The starting design is an 80-residue helical minibinder, and its target is an archaeal DUF424 domain-containing protein.

Target: MDEEPEGRIYMKVHRRGGDILLAACDEDIIDKRFREGIFRLHVKRDFYGGDLVAEDVFIRMLQQCTMANLSGKFVVELAIKEGYILEENVLYVEGVPHAQLLKL

Starting binder: MTRLEELLEKDPELREIAKDLPELARRYEEAVEKGEPAEVVNDLIFEMMRIVRELVEVIKKKYGPDGLPPSMQEALGIFV

Computed backbone of the complex, before any changes:
Amino acid sequence: MDEEPEGRIYMKVHRRGGDILLAACDEDIIDKRFREGIFRLHVKRDFYGGDLVAEDVFIRMLQQCTMANLSGKFVVELAIKEGYILEENVLYVEGVPHAQLLKL
Amino acid sequence: MTRLEELLEKDPELREIAKDLPELARRYEEAVEKGEPAEVVNDLIFEMMRIVRELVEVIKKKYGPDGLPPSMQEALGIFV
């Protein structure tokens, strides 16, 4: 059975002027580093490690942000499902998906 | 070579928009390695993302959506 989707997302909101940057990652990859070729993904607690939230809270903030940095299978899959991220724009580092979102 | 790098080589307007990105990227990498406060790192990320947003707008206008970089890491030249 698949894991239950509650309380499994680290999420931190960074604000500057009119911009809202959502940094979110799967719980199980916080503080980890991944490297593949020239690409490096460091899931820094200072950047991603805010509140541990459920899916519905993350989706609400994803709707409100102007920018997002998303790391991990769970958060990236959710963003794709909700129509914010295109599959072809996902970067994989050691099989860990990462995507960035800019809203116009 | 990335799609963005190809466009920058041939388009002076894009080079002008992106002129501060290399230095911002170096400052970002240095700040991360030195363990600078999150606030300093975040300010650098915001500055780079705003420049990339402008770059994406101009690329779409001049070259259509096929000119867009596939990810922010490629567009910013940042290794996260």
């Amino acid at each position: 059975m698949d894991e239950e989707p509650e309380g499994r997302i680290y999420m931190k909101v960074h604000r500057r002027g009119g911009d809202i940057l959502l940094a979110a990652c799967d719980e199980d990859i916080i503080d980890k580093r991944f490297r593949e070729g020239i690409f490096r993904l460091h899931v820094k607690r200072d950047f991603y490690g805010g509140d541990l939230v459920a899916e519905d809270v993350f989706i609400r903030m994803l709707q409100q942000c102007t920018m997002a940095n998303l790391s991990g299978k769970f958060v990236v899959e959710l963003a794709i499902k909700e129509g914010y991220i295109l599959e072809e724009n996902v970067l994989y580092v050691e099989g860990v998906p990462h995507a960035q979102l800019l809203k116009l | 070579m990335t799609r963005l790098e190809e466009l920058l080589e041939k388009d002076p307007e894009l080079r002008e928009i992106a002129k501060d990105l290399p230095e911002l990227a170096r400052r970002y990498e240095e700040a991360v390695e030195k363990g600078e406060p999150a606030e300093v790192v975040n300010d650098l990320i915001f500055e780079m993302m705003r420049i990339v947003r402008e770059l994406v707008e101009v690329i779409k206008k001049k070259y259509g959506p096929d000119g867009l970089p596939p990810s922010m890491q490629e567009a910013l030249g940042i290794f996260v």

The binder sits mainly on its third helix. Its Asn42 and Asp43 hydrogen-bond to target His14 and Arg16, its Phe46 settles among target His14, Arg15, Arg16, Leu21 and Met67, and its Arg50 and Arg53 form salt bridges with target Asp19. Farther along, the helix reaches target Leu102 and Leu104, while the fourth helix touches target Gln100.

All structures and binding changes here come from computer prediction, with nothing measured in a lab. Each trial makes a replacement in the incumbent, the best design so far.

## Trial 1: Val56Ser

Is binding to the target preserved in the Val56Ser variant?

Prediction: Preserved and greatly improved. On the third helix, valine has no steady contact with the target, whereas serine rests against target Leu104. Binder Phe79 also gains contact with target Leu41 and Val93. A smaller side chain may let the helix seat more closely. Val56Ser is carried forward.

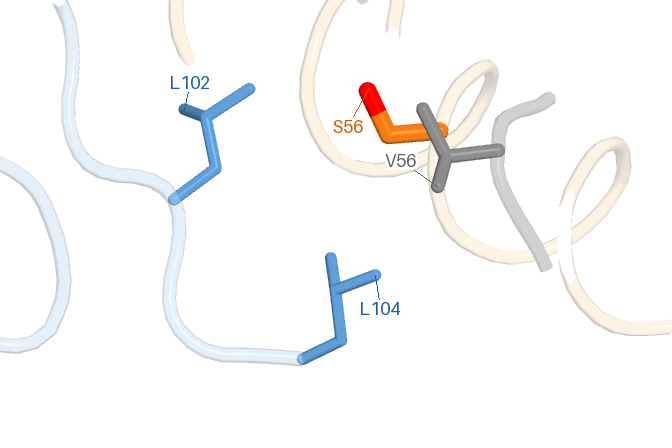
Val56Ser, with the old side chain in gray, the new one in orange, and target Leu102 and Leu104 in blue. In every panel, a dashed line is a polar contact in that particular model; some don't hold up in repeat predictions, and the text doesn't count them.

## Trial 2: Glu57Lys

How would you rate Glu57Lys, a charge reversal one residue along?

Prediction: Beneficial, most likely. Both side chains lie against target Leu104, and lysine forms no new salt bridge, so the local contacts don't explain the gain. Elsewhere, binder Arg53 picks up target Thr66. Lys57 joins Ser56 in the incumbent.

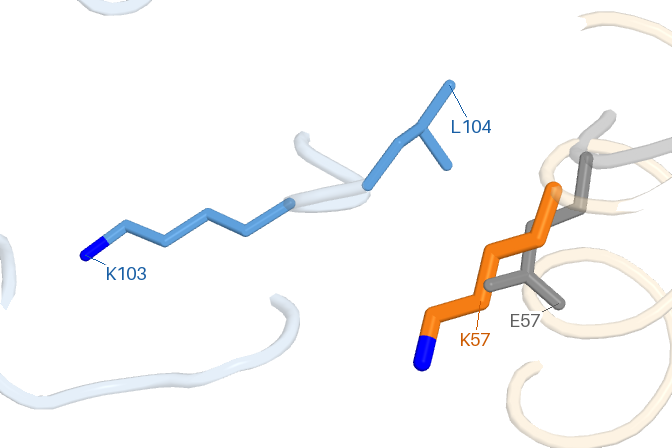
Glu57Lys beside target Lys103 and Leu104.

## Trial 3: Lys60Tyr

Is Lys60Tyr likely to make the binder stickier?

Prediction: No, likely about the same. The ring leans on target Leu104 as the lysine does, while binder Ser56 loses touch with that leucine. Either side chain seems to offer enough nonpolar surface. The incumbent keeps Lys60.

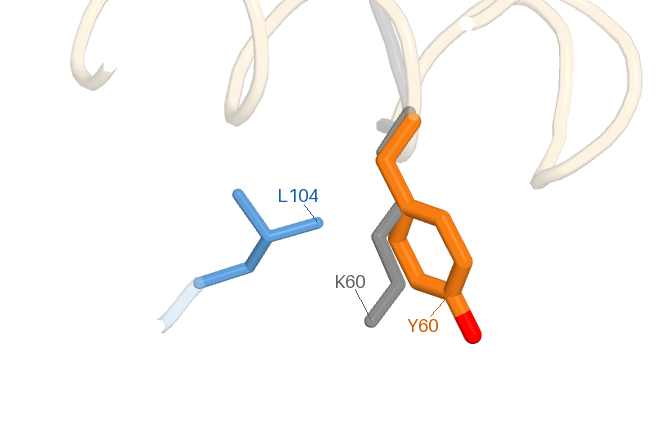
Lys60Tyr beside target Leu104.

## Trial 4: Val52Phe

How does binding shift, if at all, with Val52Phe?

Prediction: It shifts sharply upward. Valine only grazes target Leu102, but phenylalanine reaches from the third helix to both Leu102 and Gln100, probably filling space left empty. Binder Pro70 and Ser71 now meet target Glu88 and Leu91, and binder Gln73 hydrogen-bonds to target Gln100. The incumbent becomes Val52Phe/Val56Ser/Glu57Lys.

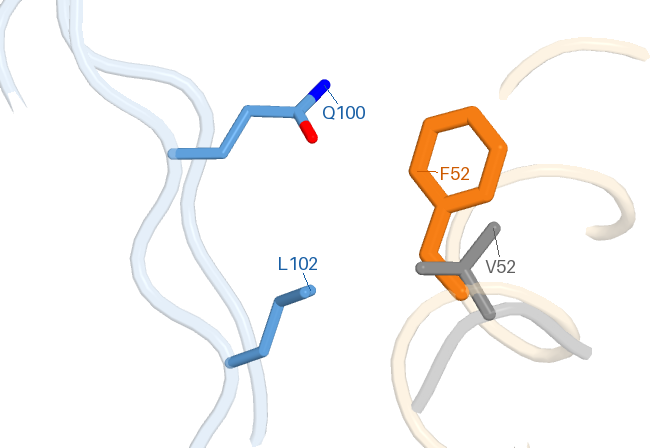
Val52Phe with target Gln100 and Leu102.

## Trial 5: Phe46Tyr

Does Phe46Tyr compromise binding?

Prediction: No, binding is essentially intact. The ring stays against target Arg16, Asp19, Leu21 and Met67, gaining a hydrogen bond to Asp19 but giving up His14 and Arg15. These changes may offset one another. Phe46 stays.

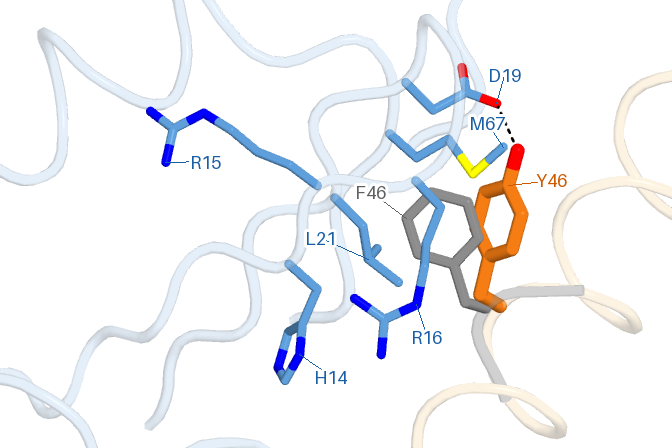
Phe46Tyr among target His14, Arg15, Arg16, Asp19, Leu21 and Met67.

## Trial 6: Ala38Glu

Is binding preserved with Ala38Glu, early in the third helix?

Prediction: Yes, at much the same level. Alanine touches target Asp46. Glutamate keeps that contact and adds a salt bridge to target Lys12, but also brings its negative charge near the aspartate's. Attraction and repulsion plausibly cancel, and the incumbent stands.

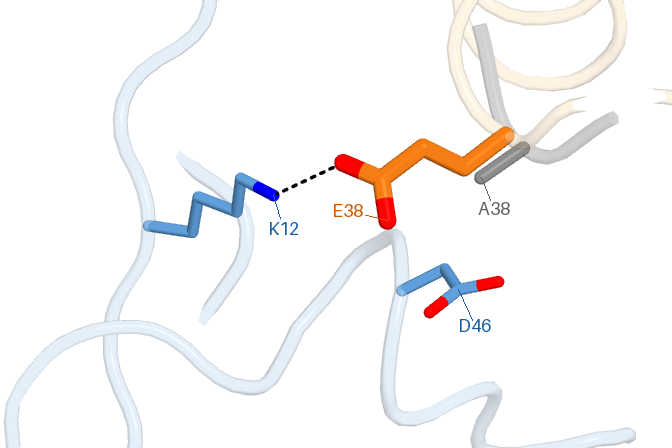
Ala38Glu with target Lys12 and Asp46.

## Trial 7: Asp43His

How should we rate Asp43His?

Prediction: Harmful, most likely. This third-helix aspartate both touches target Arg16 and forms a salt bridge with it. Histidine, usually uncharged, keeps only the touch, which suggests that the charge pairing matters. Binder Pro70 also loses its contacts with target Glu88 and Asn89. Asp43 is retained.

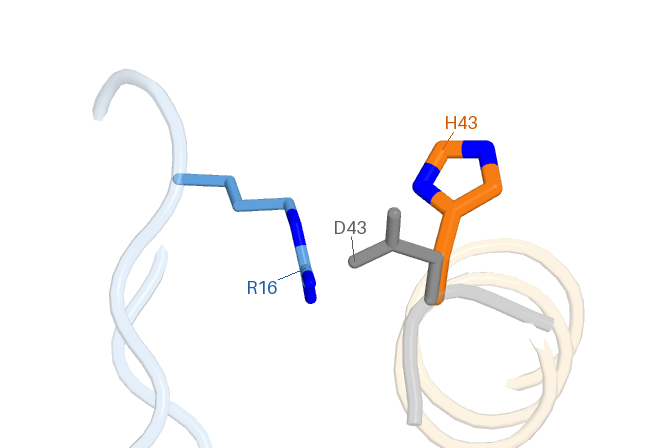
Asp43His beside target Arg16.

## Trial 8: Arg53Val

Would Arg53Val make the binder stickier toward the target?

Prediction: No, likely far less sticky. From the third helix, arginine pairs with target Asp19, lies along Thr66, Met67 and Leu102, and hydrogen-bonds to the backbone of Lys103. Valine keeps only Met67 and Leu102. Its short hydrocarbon side chain can make neither polar interaction, a probable reason for the drop. The incumbent keeps Arg53.

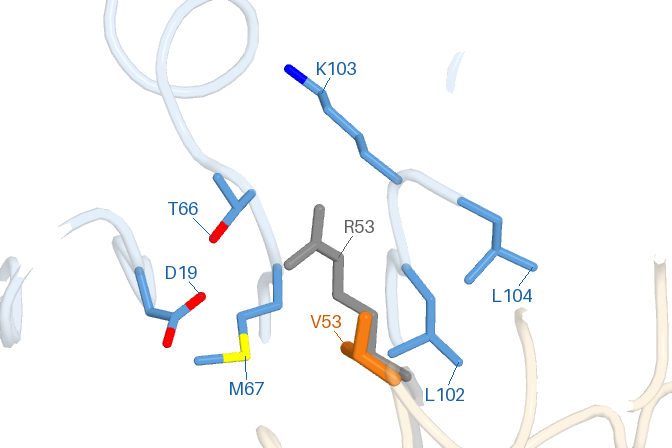
Arg53Val with target Asp19, Thr66, Met67, Leu102, Lys103 and Leu104.

## Trial 9: Asn42Phe

Can you tell how binding shifts, if at all, with Asn42Phe?

Prediction: It shifts steeply downward. The binder's asparagine fits against target His14 and Phe47 and hydrogen-bonds to the backbone of target Asp46. Phenylalanine touches the same residues but cannot make that bond. The cost may come from covering an unpartnered backbone group, from the added bulk, or both. Asn42 stays.

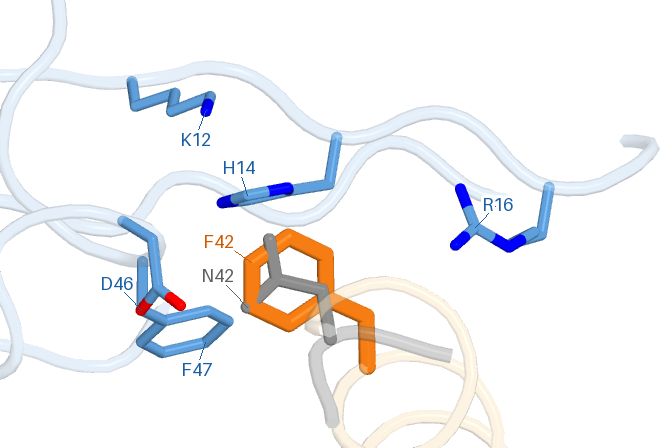
Asn42Phe among target Lys12, His14, Arg16, Asp46 and Phe47.

## Trial 10: Arg53Asn

Is binding compromised by Arg53Asn?

Prediction: No, it holds about level. Like valine, asparagine loses the salt bridge to target Asp19 and still touches Met67 and Leu102. Unlike valine, it preserves the hydrogen bond to the backbone of target Lys103. The comparison suggests that this bond matters more than the charge. With no gain, Arg53 remains.

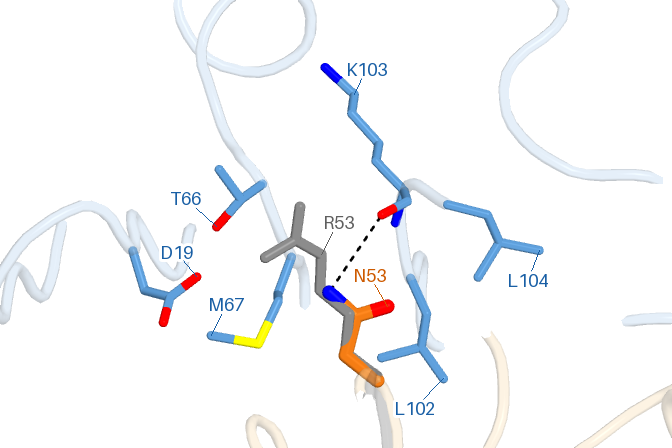
Arg53Asn with target Asp19, Thr66, Met67, Leu102, Lys103 and Leu104.

## Trial 11: Glu74Ala

Does the Glu74Ala variant preserve binding?

Prediction: No, it's reduced. On the fourth helix, glutamate lies against target Phe39 and Leu91, while alanine reaches only Phe39. The length of the glutamate may be what counts, since even a charged side chain has carbons to pack with. Binder Phe52 also loses target Gln100 and Leu102. The replacement is dropped.

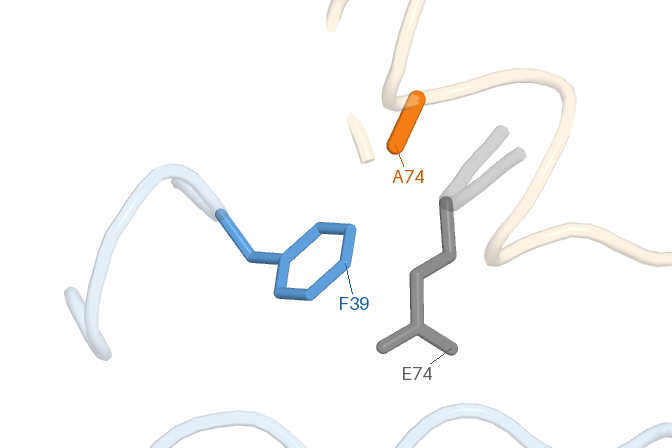
Glu74Ala near target Phe39, with the old binder laid onto the new pose.

## Trial 12: Arg50Lys

What rating would you give Arg50Lys?

Prediction: Neutral, most likely. In the incumbent, this third-helix arginine only brushes target Asp19 and Met67. Lysine keeps the positive charge and settles against Met67, so there appears to be little to lose. The incumbent is unchanged.

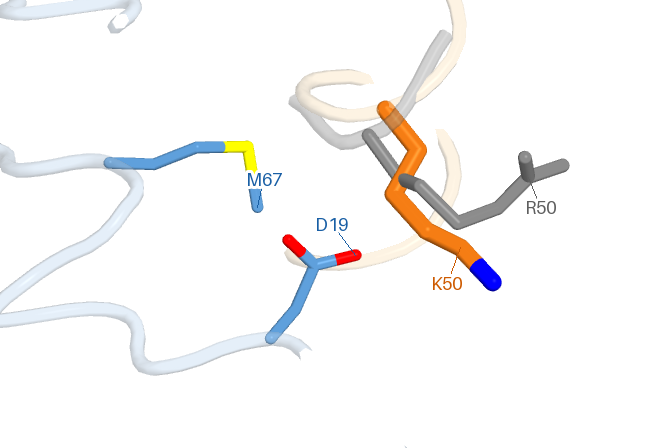
Arg50Lys near target Asp19 and Met67.

## Trial 13: Pro70Gln

Should we expect a stickier binder from Pro70Gln?

Prediction: No, likely a less sticky one. In the loop before the fourth helix, proline rests on target Glu88 and makes a backbone hydrogen bond with target Asn89. Glutamine merely touches Asn89, and binder Ser71 loses target Leu91. Proline's rigid ring may hold the loop in a shape that fits. Pro70 is kept.

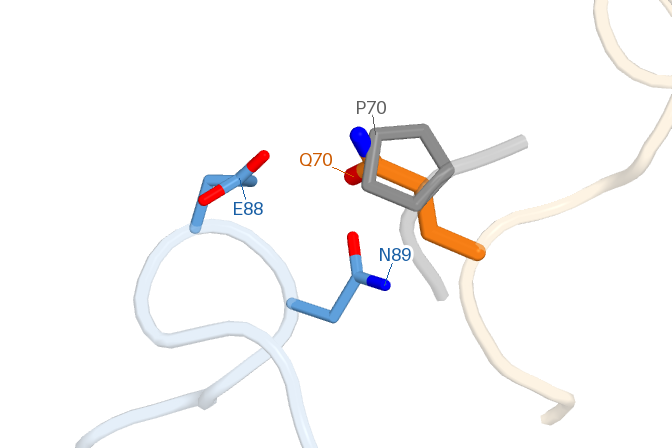
Pro70Gln beside target Glu88 and Asn89.

## Trial 14: Arg50Tyr

Which way, if any, does binding shift with Arg50Tyr?

Prediction: It doesn't shift appreciably. Tyrosine, like arginine, only skims target Asp19 and Met67. Together with the lysine result, this suggests a peripheral position that accepts quite different chemistries. Arg50 stays.

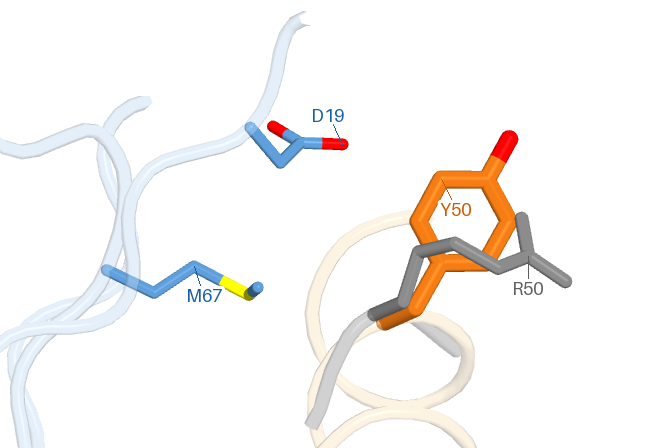
Arg50Tyr near target Asp19 and Met67.

## Trial 15: Phe46Trp

Would Phe46Trp compromise binding?

Prediction: No, binding is about as before. Tryptophan covers the same target residues as phenylalanine, though binder Asn42 loses contact with target His14. Since tyrosine also serves, this patch seems to accept an aromatic ring without rewarding extra size. The incumbent keeps Phe46.

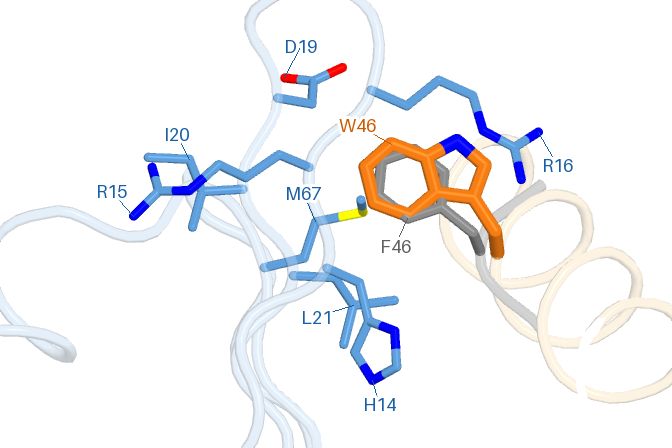
Phe46Trp among target His14, Arg15, Arg16, Asp19, Ile20, Leu21 and Met67.

## Trial 16: Ser56Lys

Is binding preserved in the Ser56Lys variant?

Prediction: No, it's weakened. Lysine keeps serine's contact with target Leu104, and adds both packing on target Leu102 and a hydrogen bond to its backbone. Yet binder Tyr28, Phe52 and Arg53 lose contacts with target Lys44, Gln100 and Thr66, respectively. As with valine, a side chain larger than serine may disturb how the helix sits. Ser56 remains.

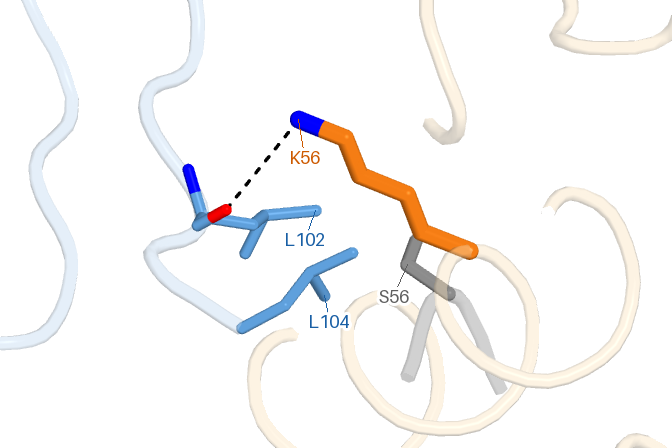
Ser56Lys beside target Leu102 and Leu104.

## Trial 17: Gln73Ala

How does Gln73Ala rate as a replacement?

Prediction: Harmful, most likely. From the fourth helix, glutamine hydrogen-bonds to target His98 and Gln100. Alanine has no amide to offer and scarcely reaches target Leu91, so the lost bonds probably account for much of the decline. Gln73 is retained.

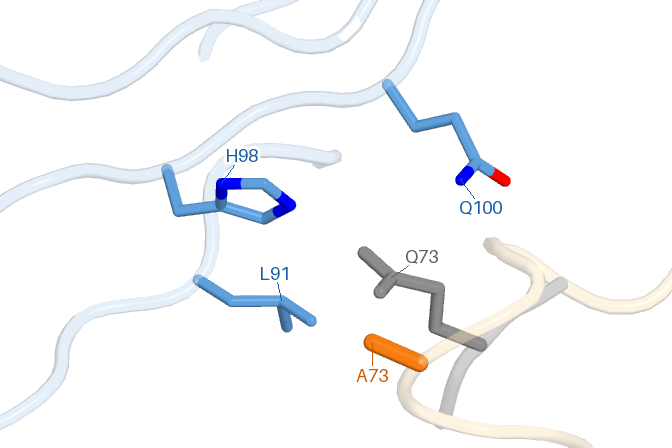
Gln73Ala with target Leu91, His98 and Gln100.

## What the target wants

The best design of the series is Val52Phe/Val56Ser/Glu57Lys. It is predicted to bind far better than the start, with a confidently modelled interface.

Final binder: MTRLEELLEKDPELREIAKDLPELARRYEEAVEKGEPAEVVNDLIFEMMRIFRELSKVIKKKYGPDGLPPSMQEALGIFV

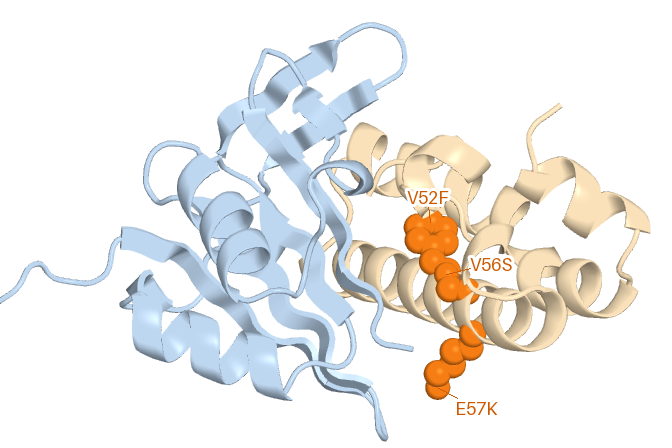
The whole final complex, with the target in pale blue, the binder in pale orange and the Val52Phe/Val56Ser/Glu57Lys side chains as orange spheres.

The predictions favor a binder whose third helix carries most of the interface. Facing target Gln100, Leu102 and Leu104, they prefer a large phenylalanine at binder position 52, a small serine at 56 and, for less evident reasons, lysine over glutamate at 57. They also favor well-placed polar groups: asparagine at 42 and arginine or asparagine at 53 to bond with the target's backbone, and aspartate at 43 to pair with target Arg16. Beyond that helix, they favor a rigid proline at binder position 70, a hydrogen-bonding glutamine at 73 and the reach of glutamate at 74.

Phenylalanine, tyrosine and tryptophan fare alike at binder position 46, and the replacements tried at 38, 50 and 60 make little predicted difference. The changes to avoid, according to the predictions, are swapping the polar side chains at 42 or 53 for hydrophobic ones, removing the charge at 43, enlarging 56, loosening the loop at 70, and trimming 73 or 74 to alanine.